Designing a nanobody against a Poribacteria DUF4351 protein

A phenylalanine sits on one of the target's helices, offering its flat, nonpolar ring to a binder. A leucine and an isoleucine lie nearby, among polar and charged side chains. The target is a DUF4351 domain-containing protein from a Poribacteria bacterium, possibly just one domain of it, and the binder is a nanobody. Every structure and outcome here is a computer prediction rather than a measurement.

Target sequence: MAKSMADVLREEGIKRGREEGKAQAKRENIIKLLQIRFENVPETVTQKVKRIRSLSRLNSLFEKAASIDSLDDFDE

Starting nanobody: QVQLVESGGRLVQTGGSLRLSCAASGDTSGLFLEGWFRQAPGKEREFVAAIIGPDGDTYYADSVAGRFTISRDNAKNTVALQMNSLKPEDTAIYYCAALKIKYVRRATFYWGQGTQVTVSS

Here is the predicted structure of the unmutated complex.
Amino acid sequence: MAKSMADVLREEGIKRGREEGKAQAKRENIIKLLQIRFENVPETVTQKVKRIRSLSRLNSLFEKAASIDSLDDFDE
Amino acid sequence: QVQLVESGGRLVQTGGSLRLSCAASGDTSGLFLEGWFRQAPGKEREFVAAIIGPDGDTYYADSVAGRFTISRDNAKNTVALQMNSLKPEDTAIYYCAALKIKYVRRATFYWGQGTQVTVSS
């Protein structure tokens, strides 16, 4: 049974919404993790994180946020 | 204080699978991050996987993405790491970790004793 055009568009919209929700959650969690671990997180750092759209890039930034010993190493 | 106890590490063949478990006890309120780190001989400890917050959002190191799955059972206070398609470079001591928020901006990582995973060719 072939999918209608409406079914295809609806499924793509649901997929895109899930991806945006994941990205927003990841941005928020990275910022929270940095703020929990480090005393003075500059707004320049938080704004950089807020602009990142790629889930792959956000996962890599989370790995750094969880691993670094100094905030100076985050922007590397 | 939080105590973390890992189990499940053993010798497996390349391509094999293994499930690690971490039991948390003590004052487990206020946990923000629950996850796994690993340390191979002669290398620094590295992040593997984590679950964050009540929604259970998951994060994976690039080296394990698509092969490892972290899950959490809040009723049992356990966190599990399912490891599939294992490679020799996955050989390490795996540590369960939790990050607890004690006060505003005061947080403490808690670590388990470690469980050895060895992947043979």

Numbering runs sequentially along each chain, with no antibody scheme. That phenylalanine is the target's Phe62, and the binder initially meets it with Leu33, Phe47, Ala50, Ile52 and Tyr59. The target's Ile36 touches binder Phe32, Leu99, Ile101 and Ala107. Each round mutates the parent sequence, meaning the best design so far, and is judged against it.

Applied to the starting nanobody, arginine 106 to proline is predicted to favor binding greatly. In CDR3, the third binding loop, the arginine has no stable contact with the target, whereas proline rests against target Phe38 and Glu39. Binder Ala107 gains a backbone-to-backbone hydrogen bond with target Ile36, while binder Asp62 loses its hydrogen bond to target Ser60. Proline restricts backbone motion, so it may hold the loop in a shape suited to that new bond. This variant becomes the parent sequence.

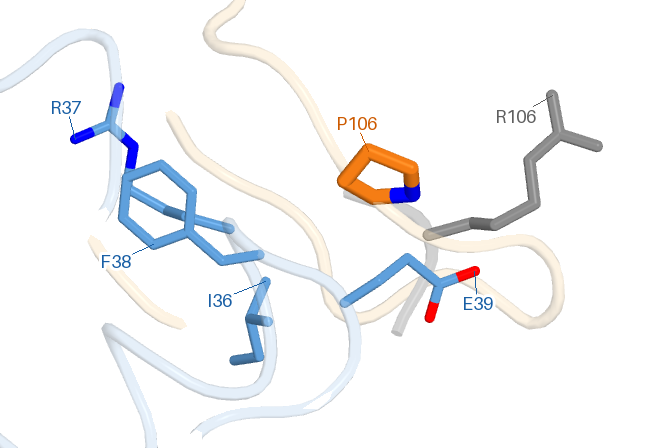
Arginine 106 to proline near target Ile36, Arg37, Phe38 and Glu39, with the old binder overlaid on the new pose, the old side chain gray, the new one orange and the target blue. Here and below, any dashes link polar atoms that lie close in one sampled model; only those that persist from model to model count as bonds in the text.

Alanine 50 to glycine probably makes no difference to predicted binding. This CDR2 residue loses its methyl group and its contact with target Phe62. Elsewhere, small gains at target Ser60 and Glu63 accompany losses at target Leu33 and Glu39. The methyl seems dispensable, though the parent sequence keeps it.

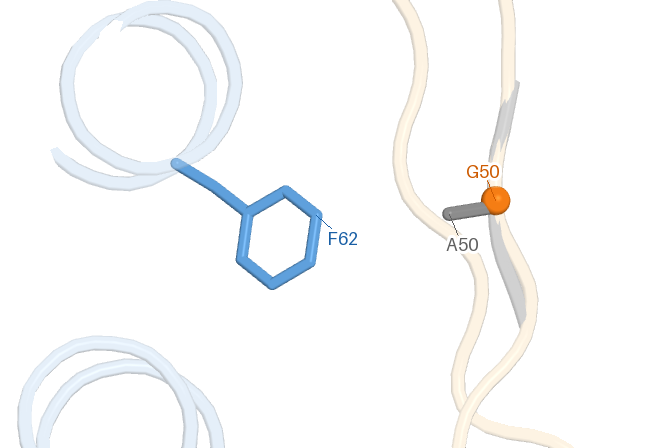
Alanine 50 to glycine beside target Phe62.

The next round pairs tyrosine 59 to leucine with arginine 105 to lysine, and I read the prediction as a large loss for binding. In the parent sequence, Tyr59 of CDR2 lies against target Lys26 and Phe62 and hydrogen-bonds to Asn29, while Arg105 of CDR3 only grazes target Ile36. The variant cannot be placed reliably on the target, so its contacts are unknown. Leucine lacks both ring and hydroxyl, making it the likelier cause, but the mutations are not tested separately. Both are dropped.

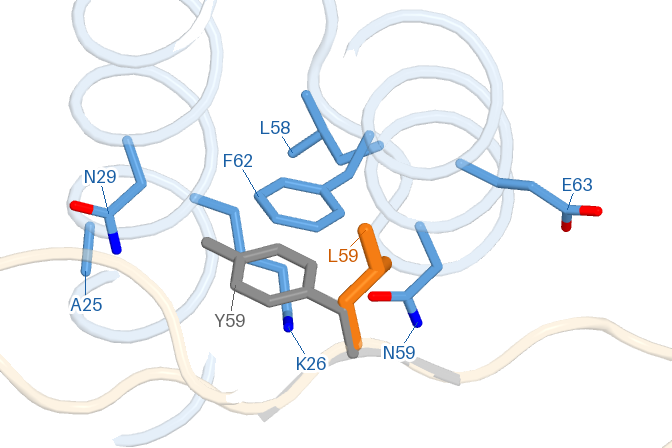
Tyrosine 59 to leucine, overlaid on the earlier design's pose, near target Lys26, Asn29 and Phe62.

For isoleucine 52 to valine, predicted affinity is improved. Both side chains touch target Asn29 and Phe62 from CDR2, but valine is one carbon smaller and may fit more comfortably. Binder Asp62 also leaves the similarly negative target Glu63, and binder Pro106 loses touch with target Glu39. These contacts do not settle the cause. Val52 joins the parent sequence.

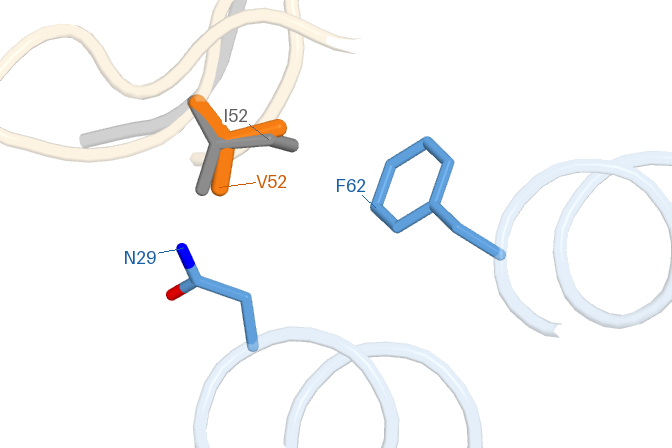
Isoleucine 52 to valine beside target Asn29 and Phe62.

The variant carrying leucine 33 to phenylalanine has a predicted affinity similar to the parent's. From CDR1, the leucine touches target Leu33 and Phe62. The ring keeps Phe62 but trades Leu33 for Ala66, and binder Ala107 stops packing against target Ile36. This looks like an even exchange of nonpolar surface, and leucine stays.

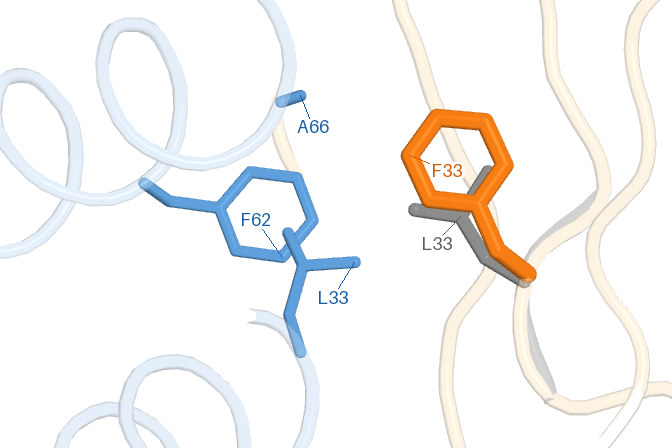
Leucine 33 to phenylalanine among target Leu33, Phe62 and Ala66.

At a glance, threonine 58 to serine seems binding-neutral in the prediction. This CDR2 residue hydrogen-bonds to target Lys26 through its backbone, which serine does equally well. Binder Asp62 gains a backbone hydrogen bond to target Glu63 but also approaches its negative charge again. The parent sequence is unchanged.

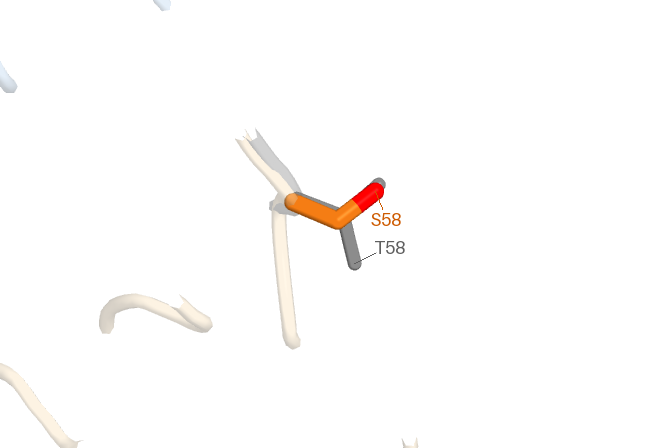
Threonine 58 to serine, with no target residue near enough to be drawn.

Applied together, alanine 107 to glycine and phenylalanine 109 to tyrosine are predicted to favor binding. Both lie in CDR3. Ala107 packs against target Ile36, whereas glycine only brushes Ile36 and Arg37. Tyr109 preserves the ring's contact with target Arg37 and adds a hydrogen bond to the backbone of target Ala66. That bond is an appealing explanation, but neither mutation is isolated. The gain comes even though binder Asp62 returns close to target Glu63. Both mutations enter the parent sequence.

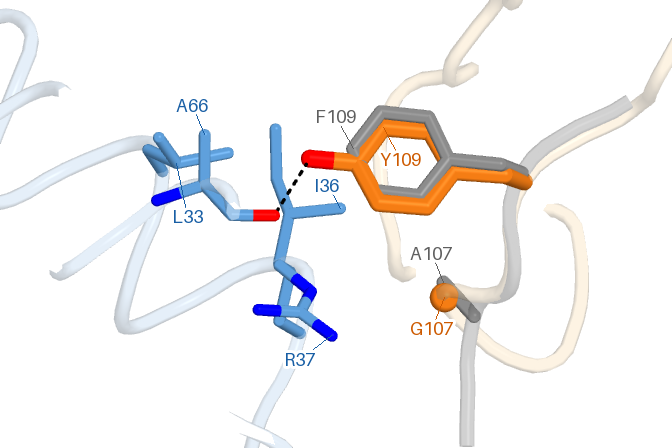
Alanine 107 to glycine and phenylalanine 109 to tyrosine near target Leu33, Ile36, Arg37 and Ala66.

Isoleucine 101 to valine probably leaves predicted binding as it is. By now this CDR3 isoleucine only skims target Ile36, and valine skims Ile36 and Lys32. So light a contact presumably has little to lose from one missing carbon. Isoleucine stays.

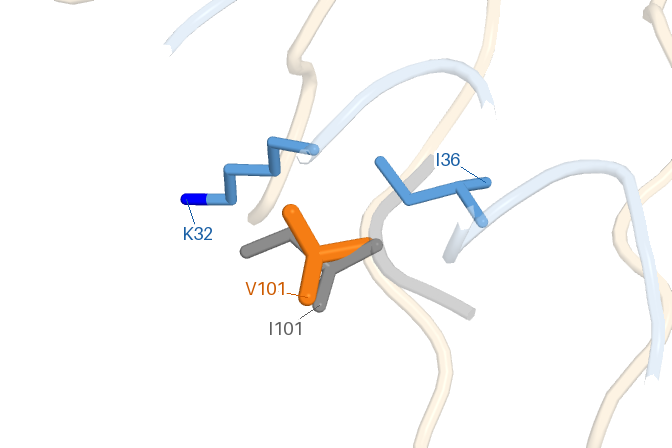
Isoleucine 101 to valine near target Lys32 and Ile36.

As I read the prediction, glycine 30 to asparagine with leucine 33 to phenylalanine is a non-event for binding. Position 30 in CDR1 has no lasting target contact in either form. Phe33 keeps target Phe62 and loses target Leu33, while binder Pro106 picks up target Phe38. Neither mutation is kept.

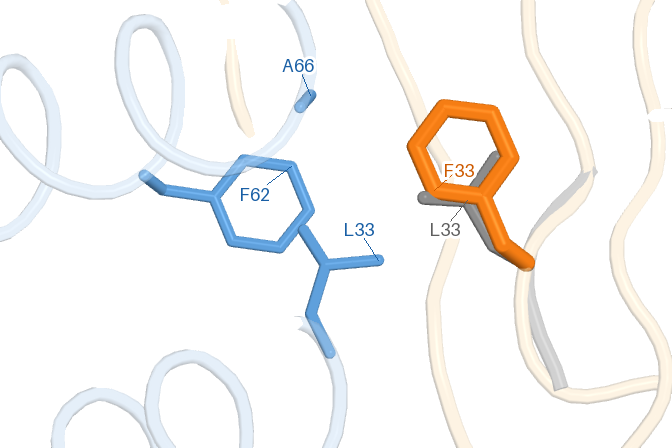
Leucine 33 to phenylalanine near target Leu33, Phe62 and Ala66.

For phenylalanine 32 to serine, predicted affinity is severely compromised. This CDR1 ring spreads across target Asn29, Lys32, Leu33 and Ile36, whereas serine scarcely reaches Ile36. A small polar side chain probably leaves that largely nonpolar stretch of helix uncovered. Binder Ile101 settles onto Ile36 and binder Asp62 moves away from target Glu63, but these shifts do not compensate. The parent sequence keeps Phe32.

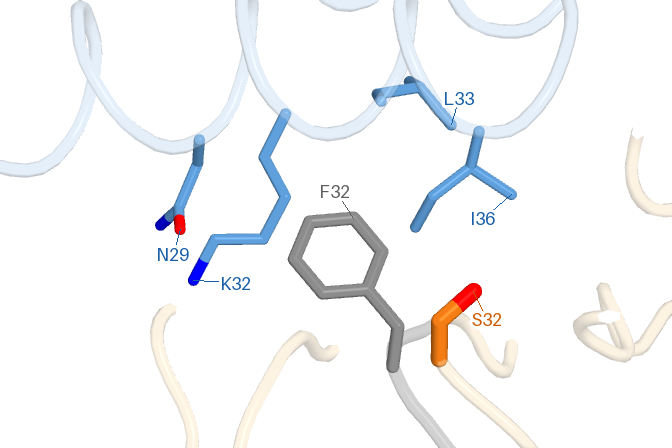
Phenylalanine 32 to serine beside target Asn29, Lys32, Leu33 and Ile36.

The variant with threonine 28 to isoleucine and proline 54 to serine is predicted to match the parent's affinity. Position 28 in CDR1 makes no stable contact either way. In CDR2, Pro54 has none and serine just reaches target Asn29. Binder Asp55 gains a hydrogen bond to Asn29 as binder Thr58 loses its bond to target Lys26, perhaps an even trade. Neither mutation is carried forward.

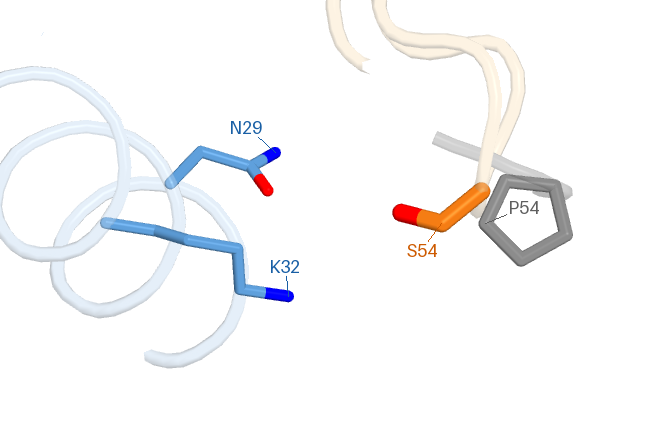
Proline 54 to serine near target Asn29 and Lys32.

On a quick look, leucine 31 to isoleucine with leucine 33 to phenylalanine seems neutral for predicted binding. Neither residue at CDR1 position 31 holds a contact with the target. Phe33 again exchanges target Leu33 for Ala66 while retaining Phe62, and binder Pro106 touches target Phe38. The parent sequence stands.

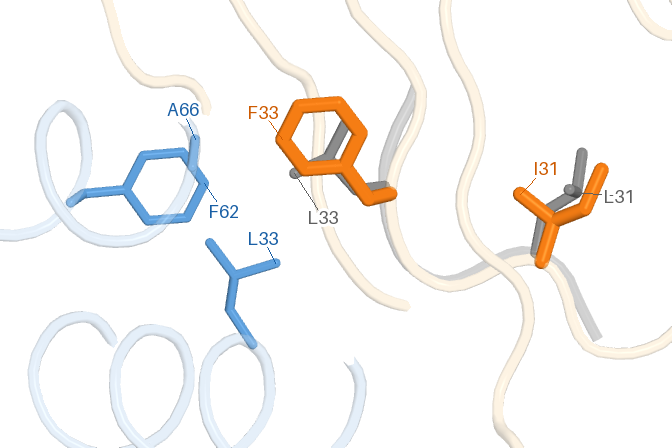
Leucine 31 to isoleucine and leucine 33 to phenylalanine, with target Leu33, Phe62 and Ala66.

Applied to the parent sequence, phenylalanine 32 to tyrosine with aspartate 57 to proline is predicted to disfavor binding sharply. Tyr32 still covers target Lys32, Leu33 and Ile36, and now hydrogen-bonds to Asn29, including its backbone. In CDR2, Asp57 forms a salt bridge with target Lys26, which proline gives up for a faint touch on Asn29. Binder Val52 loses Asn29 too, while CDR3 adds packing on target Ile36 and Arg37. The lost charge pair, a stiffened CDR2 or an awkwardly placed hydroxyl could each be responsible, so new hydrogen bonds alone guarantee nothing. Both mutations are dropped.

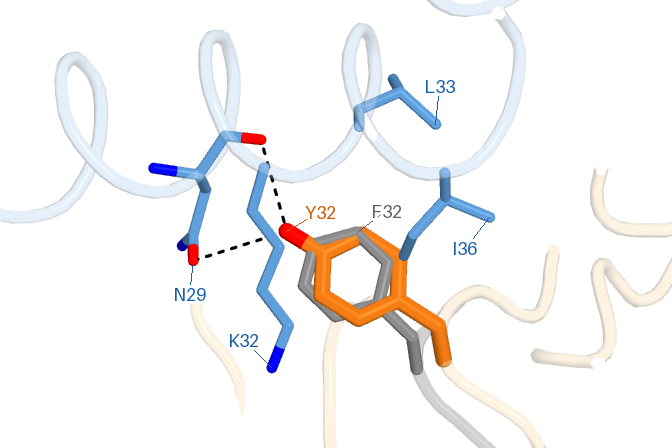
Phenylalanine 32 to tyrosine beside target Asn29, Lys32, Leu33 and Ile36.

Leucine 33 to phenylalanine with isoleucine 101 to valine probably has no effect on predicted binding. Phe33 lies against target Phe62 and Ala66 in place of Leu33 and Phe62, and Val101 lightly touches target Lys32 as well as Ile36. Each mutation is neutral alone, and combining them reveals no benefit. Neither is adopted.

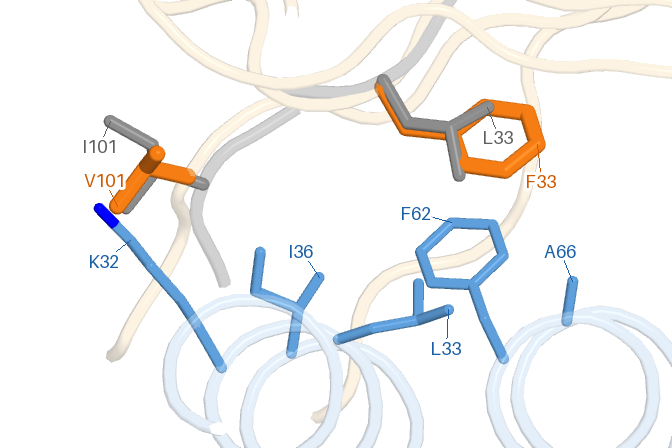
Leucine 33 to phenylalanine and isoleucine 101 to valine near target Lys32, Leu33, Ile36, Phe62 and Ala66.

To my eye, alanine 50 to leucine with isoleucine 101 to valine is a large predicted loss for binding. Leu50 touches target Phe62 as alanine does, and Val101 now packs against target Ile36. However, binder Leu33 loses target Phe62, binder Phe47 loses target Ala66, and binder Phe32 loses target Asn29. Since Val101 alone is neutral on this parent, the evidence points to Leu50. Its bulk probably pushes its neighbors off the target, which also fits glycine being tolerated here. The parent sequence is retained.

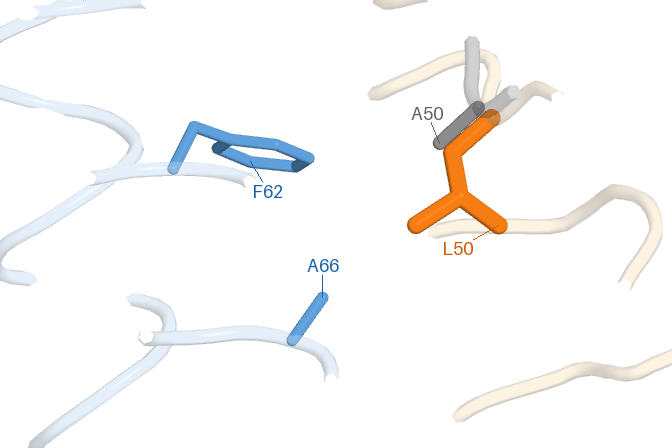
Alanine 50 to leucine beside target Phe62 and Ala66.

For glycine 107 to tyrosine, predicted affinity is unaltered. Despite their very different sizes, both residues only brush target Ile36 and Arg37. The ring apparently finds no useful surface to cover from this part of CDR3, and glycine stays.

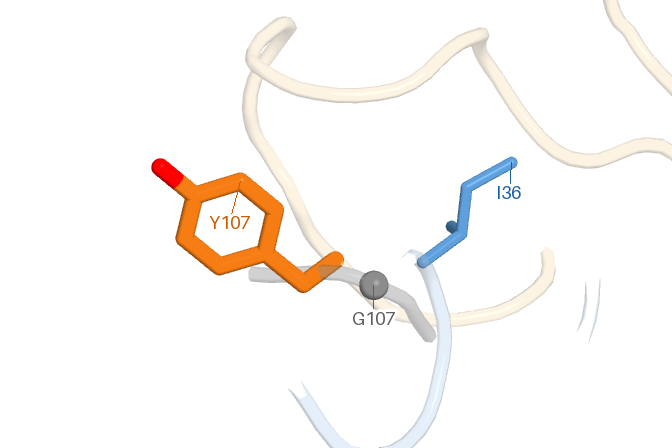
Glycine 107 to tyrosine near target Ile36.

The best design overall carries isoleucine 52 to valine, arginine 106 to proline, alanine 107 to glycine and phenylalanine 109 to tyrosine. It is predicted to bind far better than the starting nanobody, with a confidently modelled interface.

Final nanobody: QVQLVESGGRLVQTGGSLRLSCAASGDTSGLFLEGWFRQAPGKEREFVAAIVGPDGDTYYADSVAGRFTISRDNAKNTVALQMNSLKPEDTAIYYCAALKIKYVRPGTYYWGQGTQVTVSS

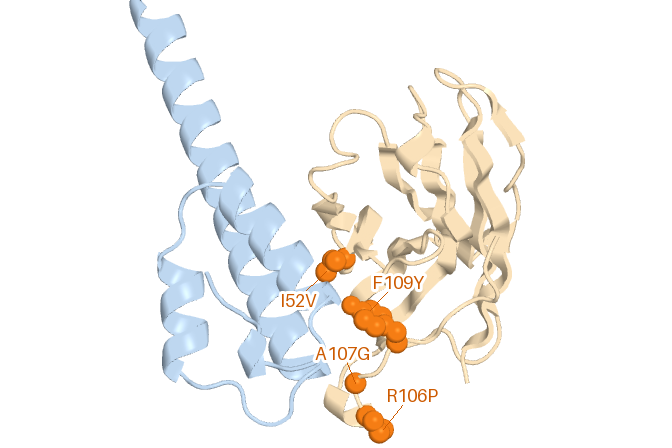
The whole final complex, with the target pale blue, the binder pale orange and side chains that differ from the start as orange spheres.

The predictions favor a binder that closely covers two nonpolar patches on this target. Across target Leu33 and Ile36, they favor phenylalanine at binder position 32, with Leu99 also touching Ile36. Around target Phe62, they favor a small residue at binder position 50 and valine at 52, alongside framework Phe47 and either leucine or phenylalanine at 33.

At the polar edges, the favored design uses Tyr59 to hydrogen-bond to target Asn29, Asp57 to pair with target Lys26, and Tyr109 to lie against target Arg37 and bond to the backbone of Ala66. The evidence for these three comes from paired mutations. Proline is strongly favored over arginine at binder position 106, perhaps for loop shape, since it has no steady contact in the final complex. Binder positions 28, 30, 31, 54, 58, 101 and 107 tolerate the substitutions tried. The predictions argue against a small polar residue at binder position 32 or a bulky one at 50, and suggest caution about giving up the tyrosine at 59 or the salt bridge from 57.